A nanobody on a CbrC family protein: reading the interface one mutation at a time

How does a small binder hold a surface that is oily in the middle and charged around it? That is the problem posed by this site on a CbrC family protein from Pseudomonadota. Methionine, leucine, tyrosine and phenylalanine side chains form a greasy patch, with acidic residues and a lysine close by and stretches of backbone open to hydrogen bonds. A binder has to fill the greasy part snugly while giving the charges and polar groups suitable partners. Everything here, structures and outcomes alike, is computed; nothing has been measured.

Target, CbrC family protein: MDFPLFTYHPNPLATGAVVASDASCQCCGKARGFICIAGMYCVENIDAICPWCVADGSAADKFNGHFVDDYPLLEAGLDIAIVKEVAERTPGYISWQQEVWQSHCNDACEFHGDAELAELQALQGESLEEFLSEYMLDRDFWQKILSGYQKGGDLAIYKFQCRHCHKVIFTMDCN
Starting nanobody: DVQLQASGGGSVQAGGSLRLSCVASQNISGIRLVGWYRQVPGSQRERVALIMGSLLLYAGSVEGRFTISRDNAKNSIYLQMNNLKPEDSAVYYCRAKGSDDYWGQGTQVTVSS

Folding the sequences together gives this model.
């Protein structure tokens, strides 16, 4: 009945990873009003799983698959229980080129969807310098990116947040 | 280990054109961040043009006059420079940044008034 809670994707309706739909879940066969729009990494063609079957792990178990690329989290050396929670029990998100789930403080970060323009405009200090260095940008090029930034555009900027120290991490992906 | 070889520099009069080429010793098609920089003696190296995946970015001073491109089949990065001005005179360096950071040796561009 109640909408599932996702530790690592706390507001999947706001991020657009889960949408209202009359479609039947490919895992349980029920039409409960919501579908996760990102497909599964599995052998079958699975692209309509309800958030309940994501949260309880039944879809990942039934199709022997996952919703999130686990390699970045494995590479970060995270506890396998954390990696499995993100990969098998968390709604994924659609990216242009690659999905790189962020980690910090020995845990996976929360995914908060596309960054708001205002948040990007407010970025300053060490956080801004770290981000610019990662992507070969200077402030002039950054201003050009901001002037054309739109959610869902050819350039995506995603917001993650550490669950422990609350550091915000932005990542960039291009079509 | 990737080596970048920059070429195509030279002397031209203002208003002229040059095309810079940067050839990689290995396949760089998987490197998403490539670009051209320039440096005048005594100054910091500045970004001129950048390819980031499908996105092209240019410094304001060259926008509309310079065009960056790449040809993955030839492992090459190009900079077409039109309507050159004396302030465009510099050593131009190509860069490819993946897990490692690769720079070309530079090619001199000199624009006389």
């Amino acid at each position: 009945m109640d909408f599932p809670l996702f530790t690592y994707h706390p507001n999947p309706l706001a991020t657009g990873a889960v949408v209202a739909s009359d479609a039947s879940c490919q895992c349980c066969g029920k039409a409960r009003g919501f579908i996760c729009i990102a497909g599964m990494y599995c052998v079958e063609n699975i692209d309509a799983i309800c958030p309940w079957c994501v949260a309880d792990g039944s879809a990942a178990d039934k199709f022997n698959g996952h919703f999130v690329d686990d390699y970045p989290l494995l590479e970060a050396g995270l506890d396998i229980a954390i990696v499995k929670e993100v990969a098998e029990r968390t709604p994924g998100y659609i990216s242009w080129q690659q999905e790189v789930w962020q980690s910090h403080c020995n845990d996976a970060c929360e995914f908060h969807g596309d960054a708001e323009l205002a948040e990007l405009q407010a970025l300053q200090g060490e956080s801004l310098e770290e981000f610019l260095s990662e992507y070969m940008l200077d402030r002039d090029f950054w201003q050009k990116i901001l002037s054309g930034y739109q959610k869902g555009g050819d350039l995506a900027i995603y917001k993650f947040q550490c669950r422990h120290c609350h550091k915000v991490i932005f990542t960039m992906d291009c079509n | 280990d990737v080596q970048l070889q920059a070429s195509g520099g030279g002397s031209v009069q203002a208003g002229g054109s040059l095309r810079l080429s940067c050839v990689a010793s290995q396949n760089i098609s998987g490197i998403r961040l490539v670009g051209w920089y320039r440096q005048v003696p005594g100054s910091q190296r500045e970004r001129v043009a950048l390819i980031m995946g499908s996105l092209l970015l240019y410094a304001g001073s060259v926008e509309g006059r310079f065009t960056i491109s790449r040809d993955n089949a030839k492992n090459s990065i190009y900079l077409q420079m039109n309507n050159l001005k004396p302030e465009d005179s510099a050593v131009y360096y190509c860069r490819a940044k993946g897990s490692d950071d690769y720079w070309g040796q530079g090619t001199q561009v000199t624009v006389s008034s």

Residues are counted straight along each chain, not by an antibody numbering scheme. In the starting nanobody, L33 in CDR1 and L50 and M52 in CDR2 cover the target's Y135, M136 and F141. Around them, framework R47 forms a salt bridge with the target's D138, framework E63 forms one with K144, S54 hydrogen-bonds to N175, and L55 rests on L155. This design is the first template; each mutant is compared with the template of the moment.

What happens when the CDR1 arginine that lies against the target's Q97 becomes an aromatic residue, R32Y?

Prediction: the mutant is expected to be a weaker binder, so the template stays. R32 packs against Q97, whereas Y32 comes with no placement the model trusts. Tyrosine lacks arginine's positive charge, which probably matters on a surface with acidic residues nearby.

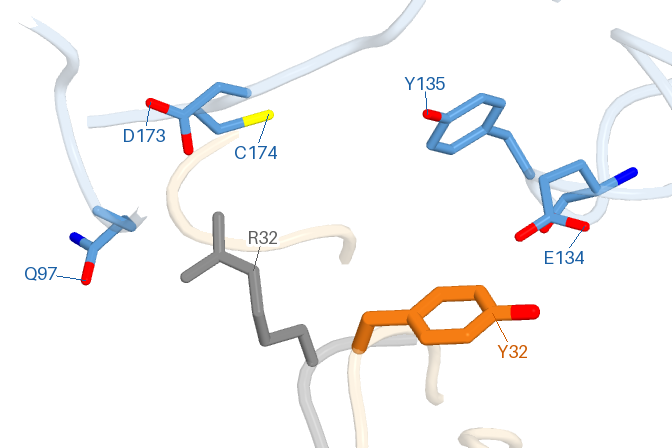
R32Y laid onto the earlier design's pose, with the old side chain gray, the new one orange, and the target's Q97, E134, Y135, D173 and C174 blue. Here and below, any dashes link polar atoms that lie close in one sampled model; only those that persist from model to model count as bonds in the text.

What if the charge at that position is reversed while a CDR2 leucine becomes a lysine, R32E/L55K?

Prediction: predicted affinity is far lower, and neither mutation is kept. The template's R32 touches Q97 and its L55 sits on the target's L155, but the mutant has no reliable modelled pose. A likely reason is that lysine puts a charge where an oily side chain met another. The two mutations cannot be separated here.

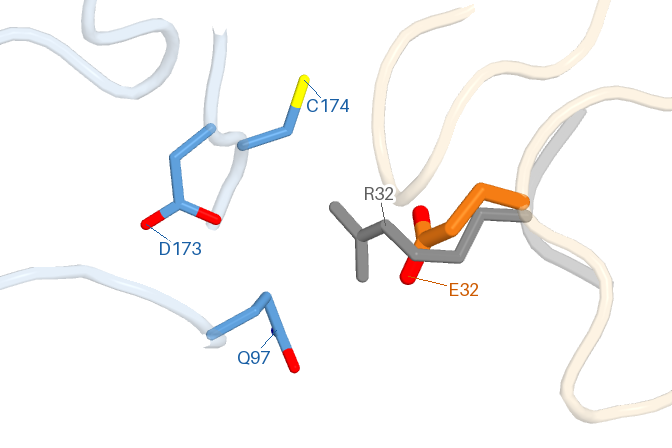
R32E laid onto the earlier design's pose, near the target's Q97, D173 and C174.

Can a larger, partly polar ring replace the CDR2 leucine at the center of the greasy patch, L50Y?

Prediction: the mutant outperforms the template in silico by a plain margin and becomes the new template. L50 packs on the target's M136 and F141. Y50 keeps both contacts, adds L137, and its side chain hydrogen-bonds to the backbone of Y135. Tyrosine presumably suits this spot because it offers both an aromatic face and a polar group.

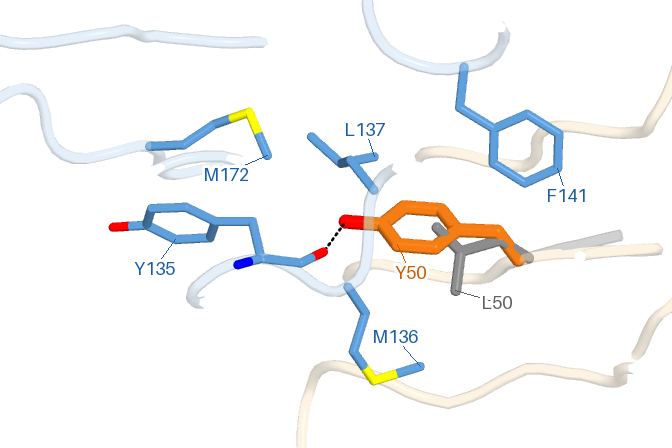
L50Y with the target's Y135, M136, L137, F141 and M172.

How does the center respond to a smaller CDR1 residue and a flexible, nonpolar one in CDR2, L33A/Y50M?

Prediction: the pair is predicted to destabilize the complex severely, so Y50 and L33 remain. L33 packs on the target's Y135 and M136, and Y50 supplies the hydrogen bond just described; no confident arrangement replaces them. Alanine fills less space and methionine cannot make tyrosine's hydrogen bond, so either loss may contribute.

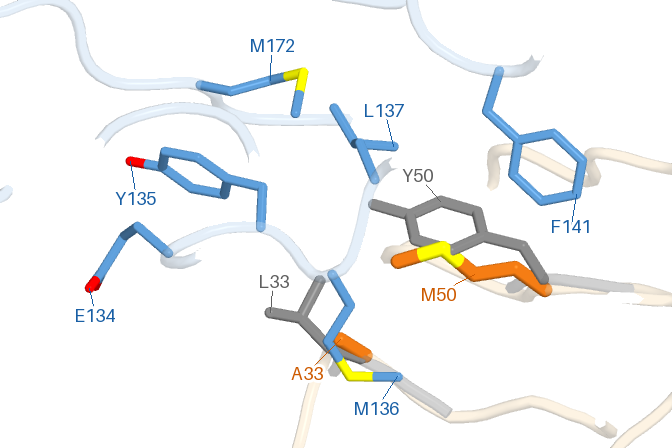
Y50M and L33A with the target's E134, Y135, M136, L137, F141 and M172.

Does a still larger aromatic residue work at position 50 when the neighboring CDR2 serine gains a methyl group, Y50W/S54T?

Prediction: predicted binding is much weaker, and the template is unchanged. Y50 contacts M136, L137 and F141 on the target, while S54 hydrogen-bonds to N175 through both backbone and side chain. With W50 and T54 the model finds no dependable pose. This mutant alone cannot say which mutation is responsible.

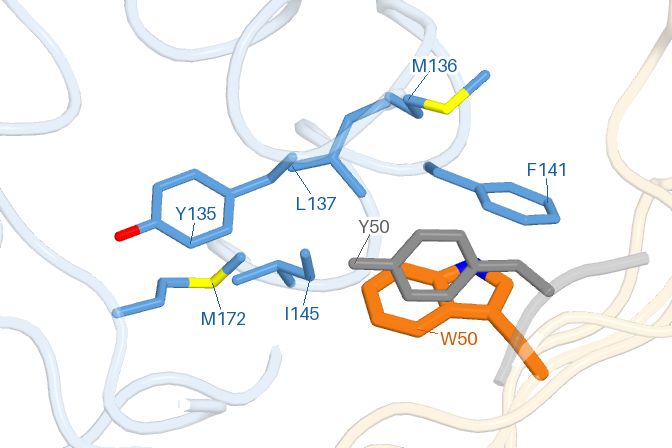
Y50W with the target's Y135, M136, L137, F141, I145 and M172.

And the tryptophan by itself, Y50W, with S54 left alone?

Prediction: this mutant also underperforms the template in silico by a large margin and is set aside. Again the contacts of Y50 give way to an untrusted placement. Tryptophan is therefore enough to cause the predicted loss in this template; its extra bulk may not fit beside the residues already there.

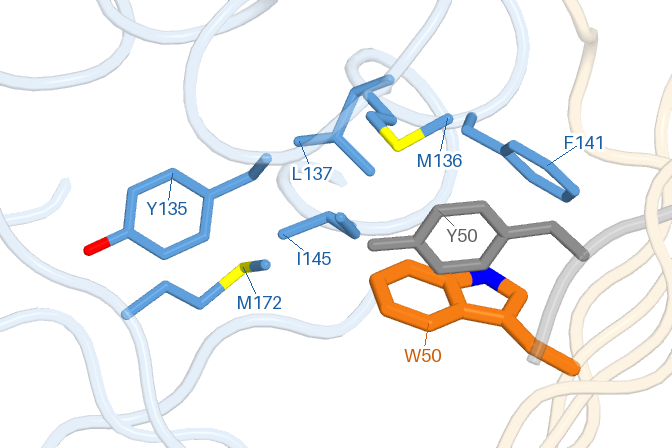
Y50W alone, with the target's Y135, M136, L137, F141, I145 and M172.

What if the same tryptophan arrives with a slightly smaller CDR1 neighbor, L33V/Y50W?

Prediction: predicted affinity is far higher, and both mutations enter the template. V33 still packs on the target's Y135 and M136. W50 keeps the contacts of Y50, reaches M172 as well, and hydrogen-bonds to the backbone of Y135 and M136. Nearby, R32 leaves Q97 and the backbone of C174 for the backbone of M172, and K97 in CDR3 now packs on E134. Since W50 fails beside L33, valine probably makes room for the large ring.

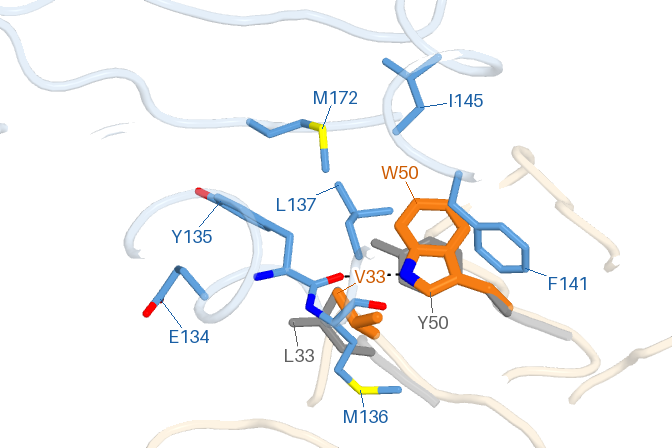
Y50W and L33V with the target's E134, Y135, M136, L137, F141, I145 and M172.

Can the CDR2 leucine on L155 become a proline while a CDR3 arginine becomes a methionine, L55P/R95M?

Prediction: the mutant is expected to be a far weaker binder, and the template holds. L55 packs on the target's L155 and R95 on its M136; neither replacement has a credible modelled position. Proline is rigid and smaller than leucine, which may cost the contact with L155, but R95M could share the blame.

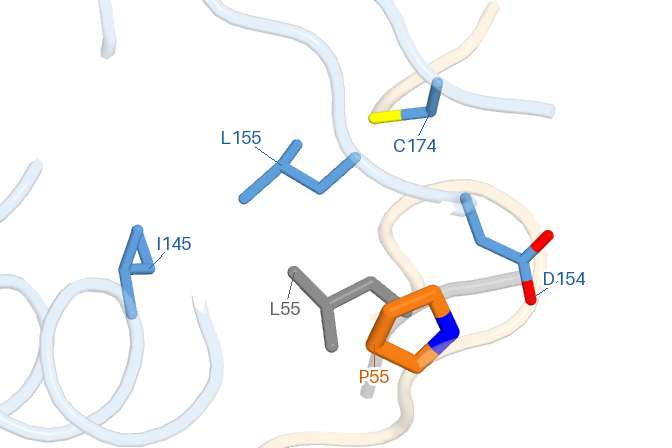
L55P with the target's I145, D154, L155 and C174.

What do gentler changes do at the rim, with a CDR2 tyrosine turned to methionine and the CDR3 arginine to lysine, Y58M/R95K?

Prediction: predicted affinity is about the same, so the template is not replaced. M58, like Y58, only grazes the target's F141 and K144, and K95 packs on M136 just as R95 does. Lysine keeps arginine's positive charge, which fits the level result.

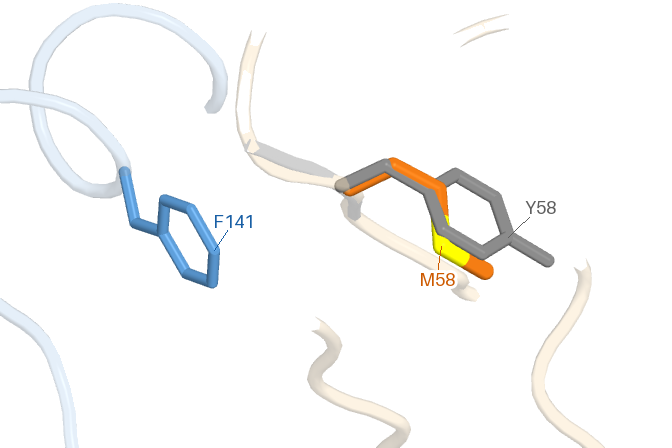
Y58M with the target's F141.

How much does the side chain on L155 matter if it is removed altogether, L55G?

Prediction: the single mutation is predicted to destabilize the complex greatly, and L55 is retained. The leucine's packing on L155 disappears, with no trusted pose in its place. Glycine has no side chain to offer that oily residue, the most likely reason for the drop.

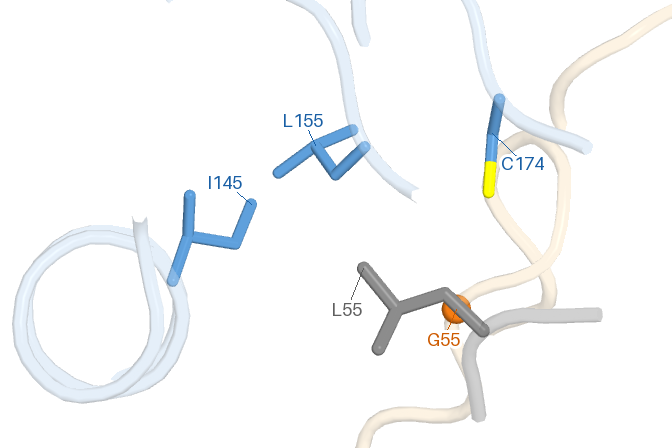
L55G laid onto the earlier design's pose, near the target's I145, L155 and C174.

Can lysine stand in for the CDR1 arginine while a nearby valine becomes threonine, R32K/V34T?

Prediction: predicted binding is essentially unchanged, and neither mutation is adopted. K32 repeats the hydrogen bond that R32 makes to the backbone of the target's M172. Position 34 has only a light touch on M136 before and after. Keeping the positive charge at 32 seems sufficient here.

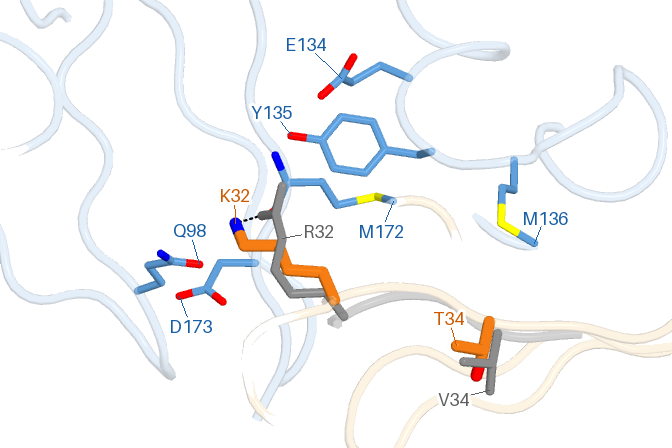
R32K and V34T with the target's Q98, E134, Y135, M136, M172 and D173.

What if the center receives two more large rings, one in CDR1 and one in CDR3, V33F/R95W?

Prediction: the mutant underperforms in silico by a wide margin, leaving the template as it was. This time the pose is confident but rearranged. F33 trades V33's contact with M136 for one with M172, W50 loses M136, and M52 loses Y135. W95 adds Y135 to the M136 contact of R95, and Y37 gains a hydrogen bond to the backbone of M136, yet these do not compensate. Phenylalanine probably crowds W50, though R95W is not tested separately.

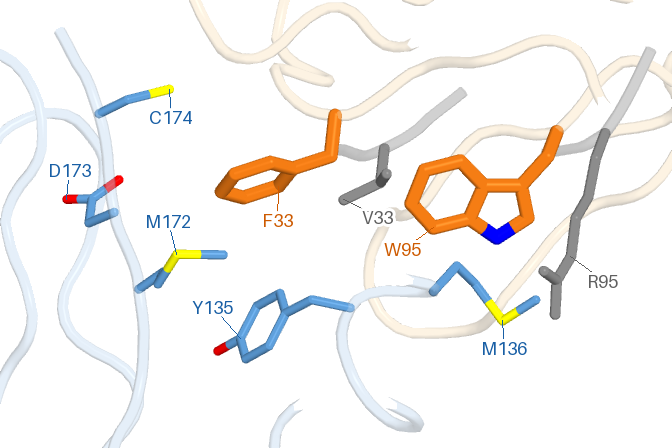
V33F and R95W with the target's Y135, M136, M172, D173 and C174.

Can a CDR3 serine with no steady partner become an arginine while the CDR1 valine is trimmed, V34A/S99R?

Prediction: the mutant is expected to be a stronger binder, by a plain margin, and both mutations join the template. R99 packs on the target's E75 and forms a salt bridge with it. R32 also shifts, giving up the backbone of M172 for a salt bridge with E134. A34 touches M136 as lightly as V34 did. Opposite charges meeting at E75 are the likeliest source of the gain, but V34A is not isolated.

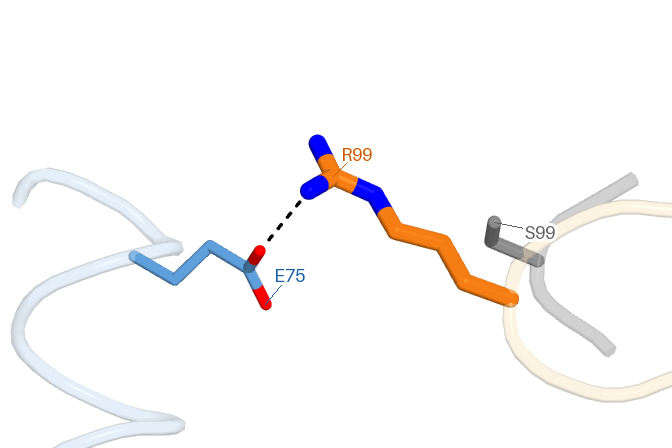
S99R with the target's E75.

Does the leucine return well to position 33 when S54 becomes threonine, V33L/S54T?

Prediction: predicted affinity falls far below the template's, and both mutations are dropped. V33's contacts with Y135 and M136 and S54's hydrogen bonds to N175 are replaced by no reliable pose. Leucine beside W50 has failed before without S54T, so renewed crowding is a fair inference; the effect of threonine itself stays unknown.

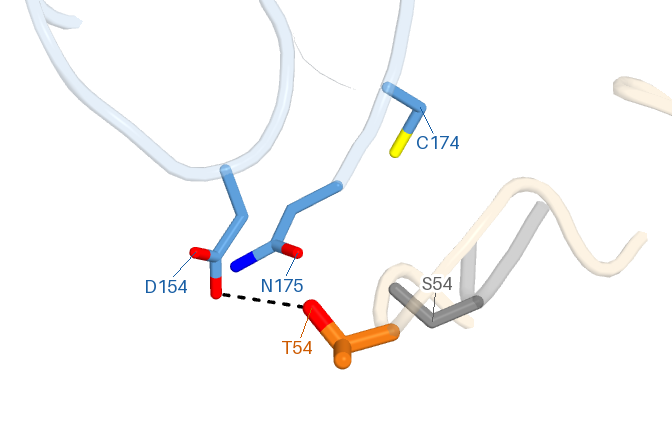
S54T with the target's D154, C174 and N175.

What follows from a long, charged residue at 54 and a larger oily one at 59, both in CDR2, S54R/A59I?

Prediction: the mutant performs on a par with the template in silico, which therefore stays. R54 keeps the backbone-to-backbone hydrogen bond with the target's N175 and packs on that residue, but loses serine's side-chain hydrogen bond. I59 packs on F141, which A59 only grazes, and M52 picks up C174. The gains and the loss may simply offset one another.

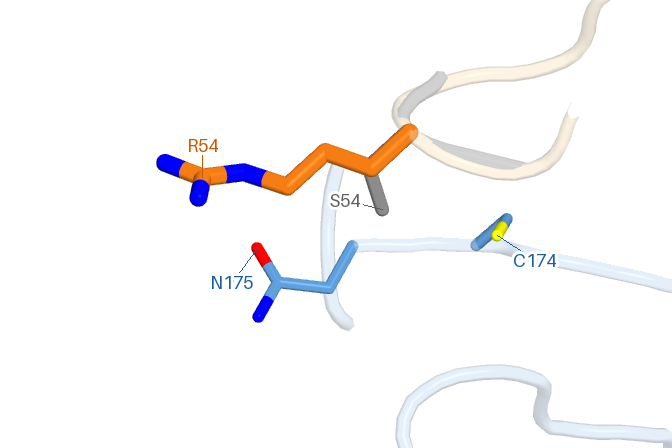
S54R with the target's C174 and N175.

Can a short, neutral residue replace the CDR1 arginine while isoleucine replaces the one in CDR3, R32T/R95I?

Prediction: predicted binding is weaker, and both arginines stay. R32 makes a salt bridge with the target's E134 and a hydrogen bond to its backbone; T32 has only packing on Q98. I95 still rests on M136. Losing the charge opposite E134 is a plausible cause, although R95I may add to it.

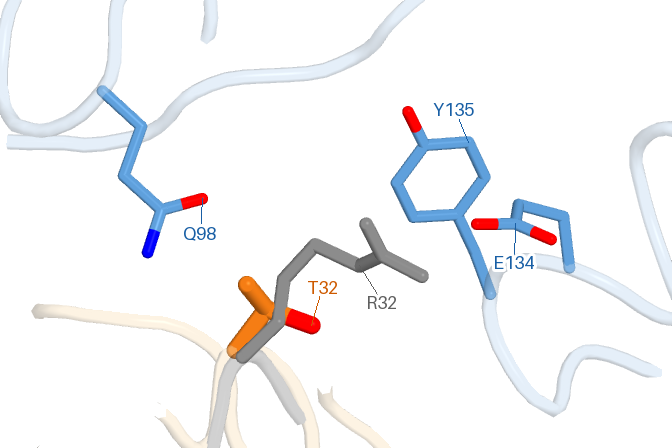
R32T with the target's Q98, E134 and Y135.

What if S54 becomes an amide and Y58 loses its hydroxyl, S54N/Y58F?

Prediction: predicted affinity holds level, so the template carries on unaltered. N54 retains every hydrogen bond S54 makes with N175 and adds packing on it, while M52 gains C174. F58 brushes F141 and K144 just as Y58 does. The added contacts bring no visible predicted benefit, and the contacts do not explain why.

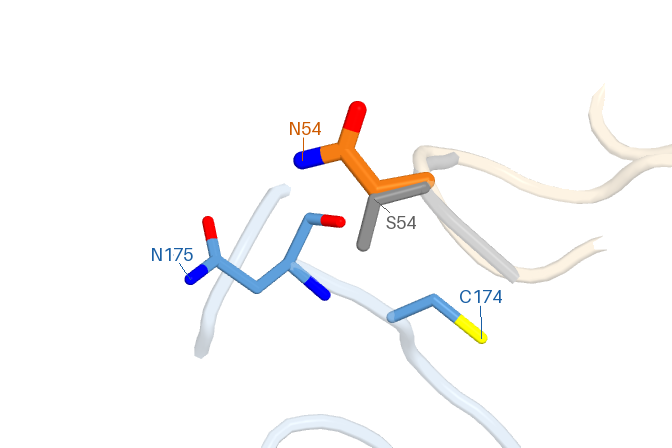
S54N with the target's C174 and N175.

How does an acidic residue fare near the target's lysine, with the CDR3 arginine again made isoleucine, Y58D/R95I?

Prediction: the mutant is predicted to destabilize the complex, and neither mutation is kept. The backbone of D58 hydrogen-bonds to K144, but E63 loses its salt bridge with that lysine. Meanwhile K97 gains a salt bridge with E134 and a hydrogen bond to the backbone of S133, A59 packs on F141, and I95 keeps M136. The contacts alone do not account for the weaker result, and R95I, present in another weaker mutant, may contribute.

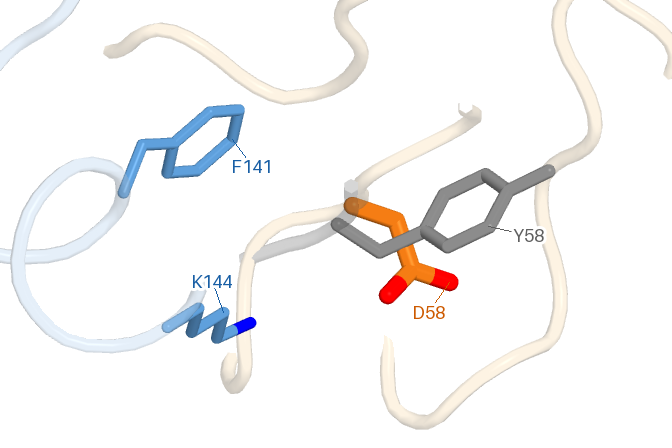
Y58D with the target's F141 and K144.

Which design stands as the overall best? It is the template carrying L33V, V34A, L50W and S99R relative to the start, and its predicted affinity is far higher than the starting design's.

Best design: DVQLQASGGGSVQAGGSLRLSCVASQNISGIRVAGWYRQVPGSQRERVAWIMGSLLLYAGSVEGRFTISRDNAKNSIYLQMNNLKPEDSAVYYCRAKGRDDYWGQGTQVTVSS

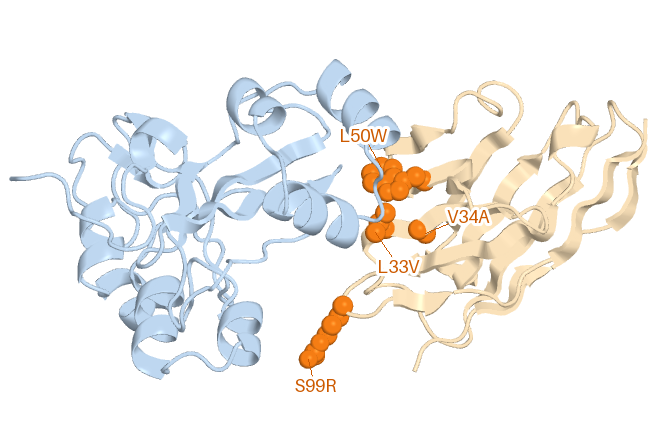
The whole final complex, with the target pale blue, the binder pale orange, and the side chains that differ from the start shown as orange spheres.

What, then, does this target want from a binder? The predictions favor a large aromatic residue at position 50, over the target's M136, L137 and F141, with a polar group to reach the nearby backbone. Tryptophan is favored there only beside valine at 33: leucine fails with it repeatedly, and phenylalanine fares badly in a mutant that also carries R95W. Position 55 calls for leucine against L155; glycine alone is predicted to be very costly, and lysine and proline do poorly in pairs. Position 32 favors a positive charge, since lysine holds level while tyrosine is weaker, as are glutamate and threonine in pairs. Arginine at 99 appears useful opposite E75, with the caveat that it came with V34A.

Elsewhere there is more freedom, or less certainty. Position 54 tolerates arginine or asparagine in the pairs tried, provided the backbone link to N175 remains, while threonine has never had a fair test. Position 58 accepts methionine or phenylalanine, but aspartate is doubtful. At 95, lysine is tolerated, whereas methionine, tryptophan and isoleucine appear only in weaker mutants, always with a partner mutation. R47 opposite D138 and E63 opposite K144 were never mutated, so their salt bridges are sensible to keep but unproven in value. Above all, the predictions advise against adding bulk at the center without making room for it.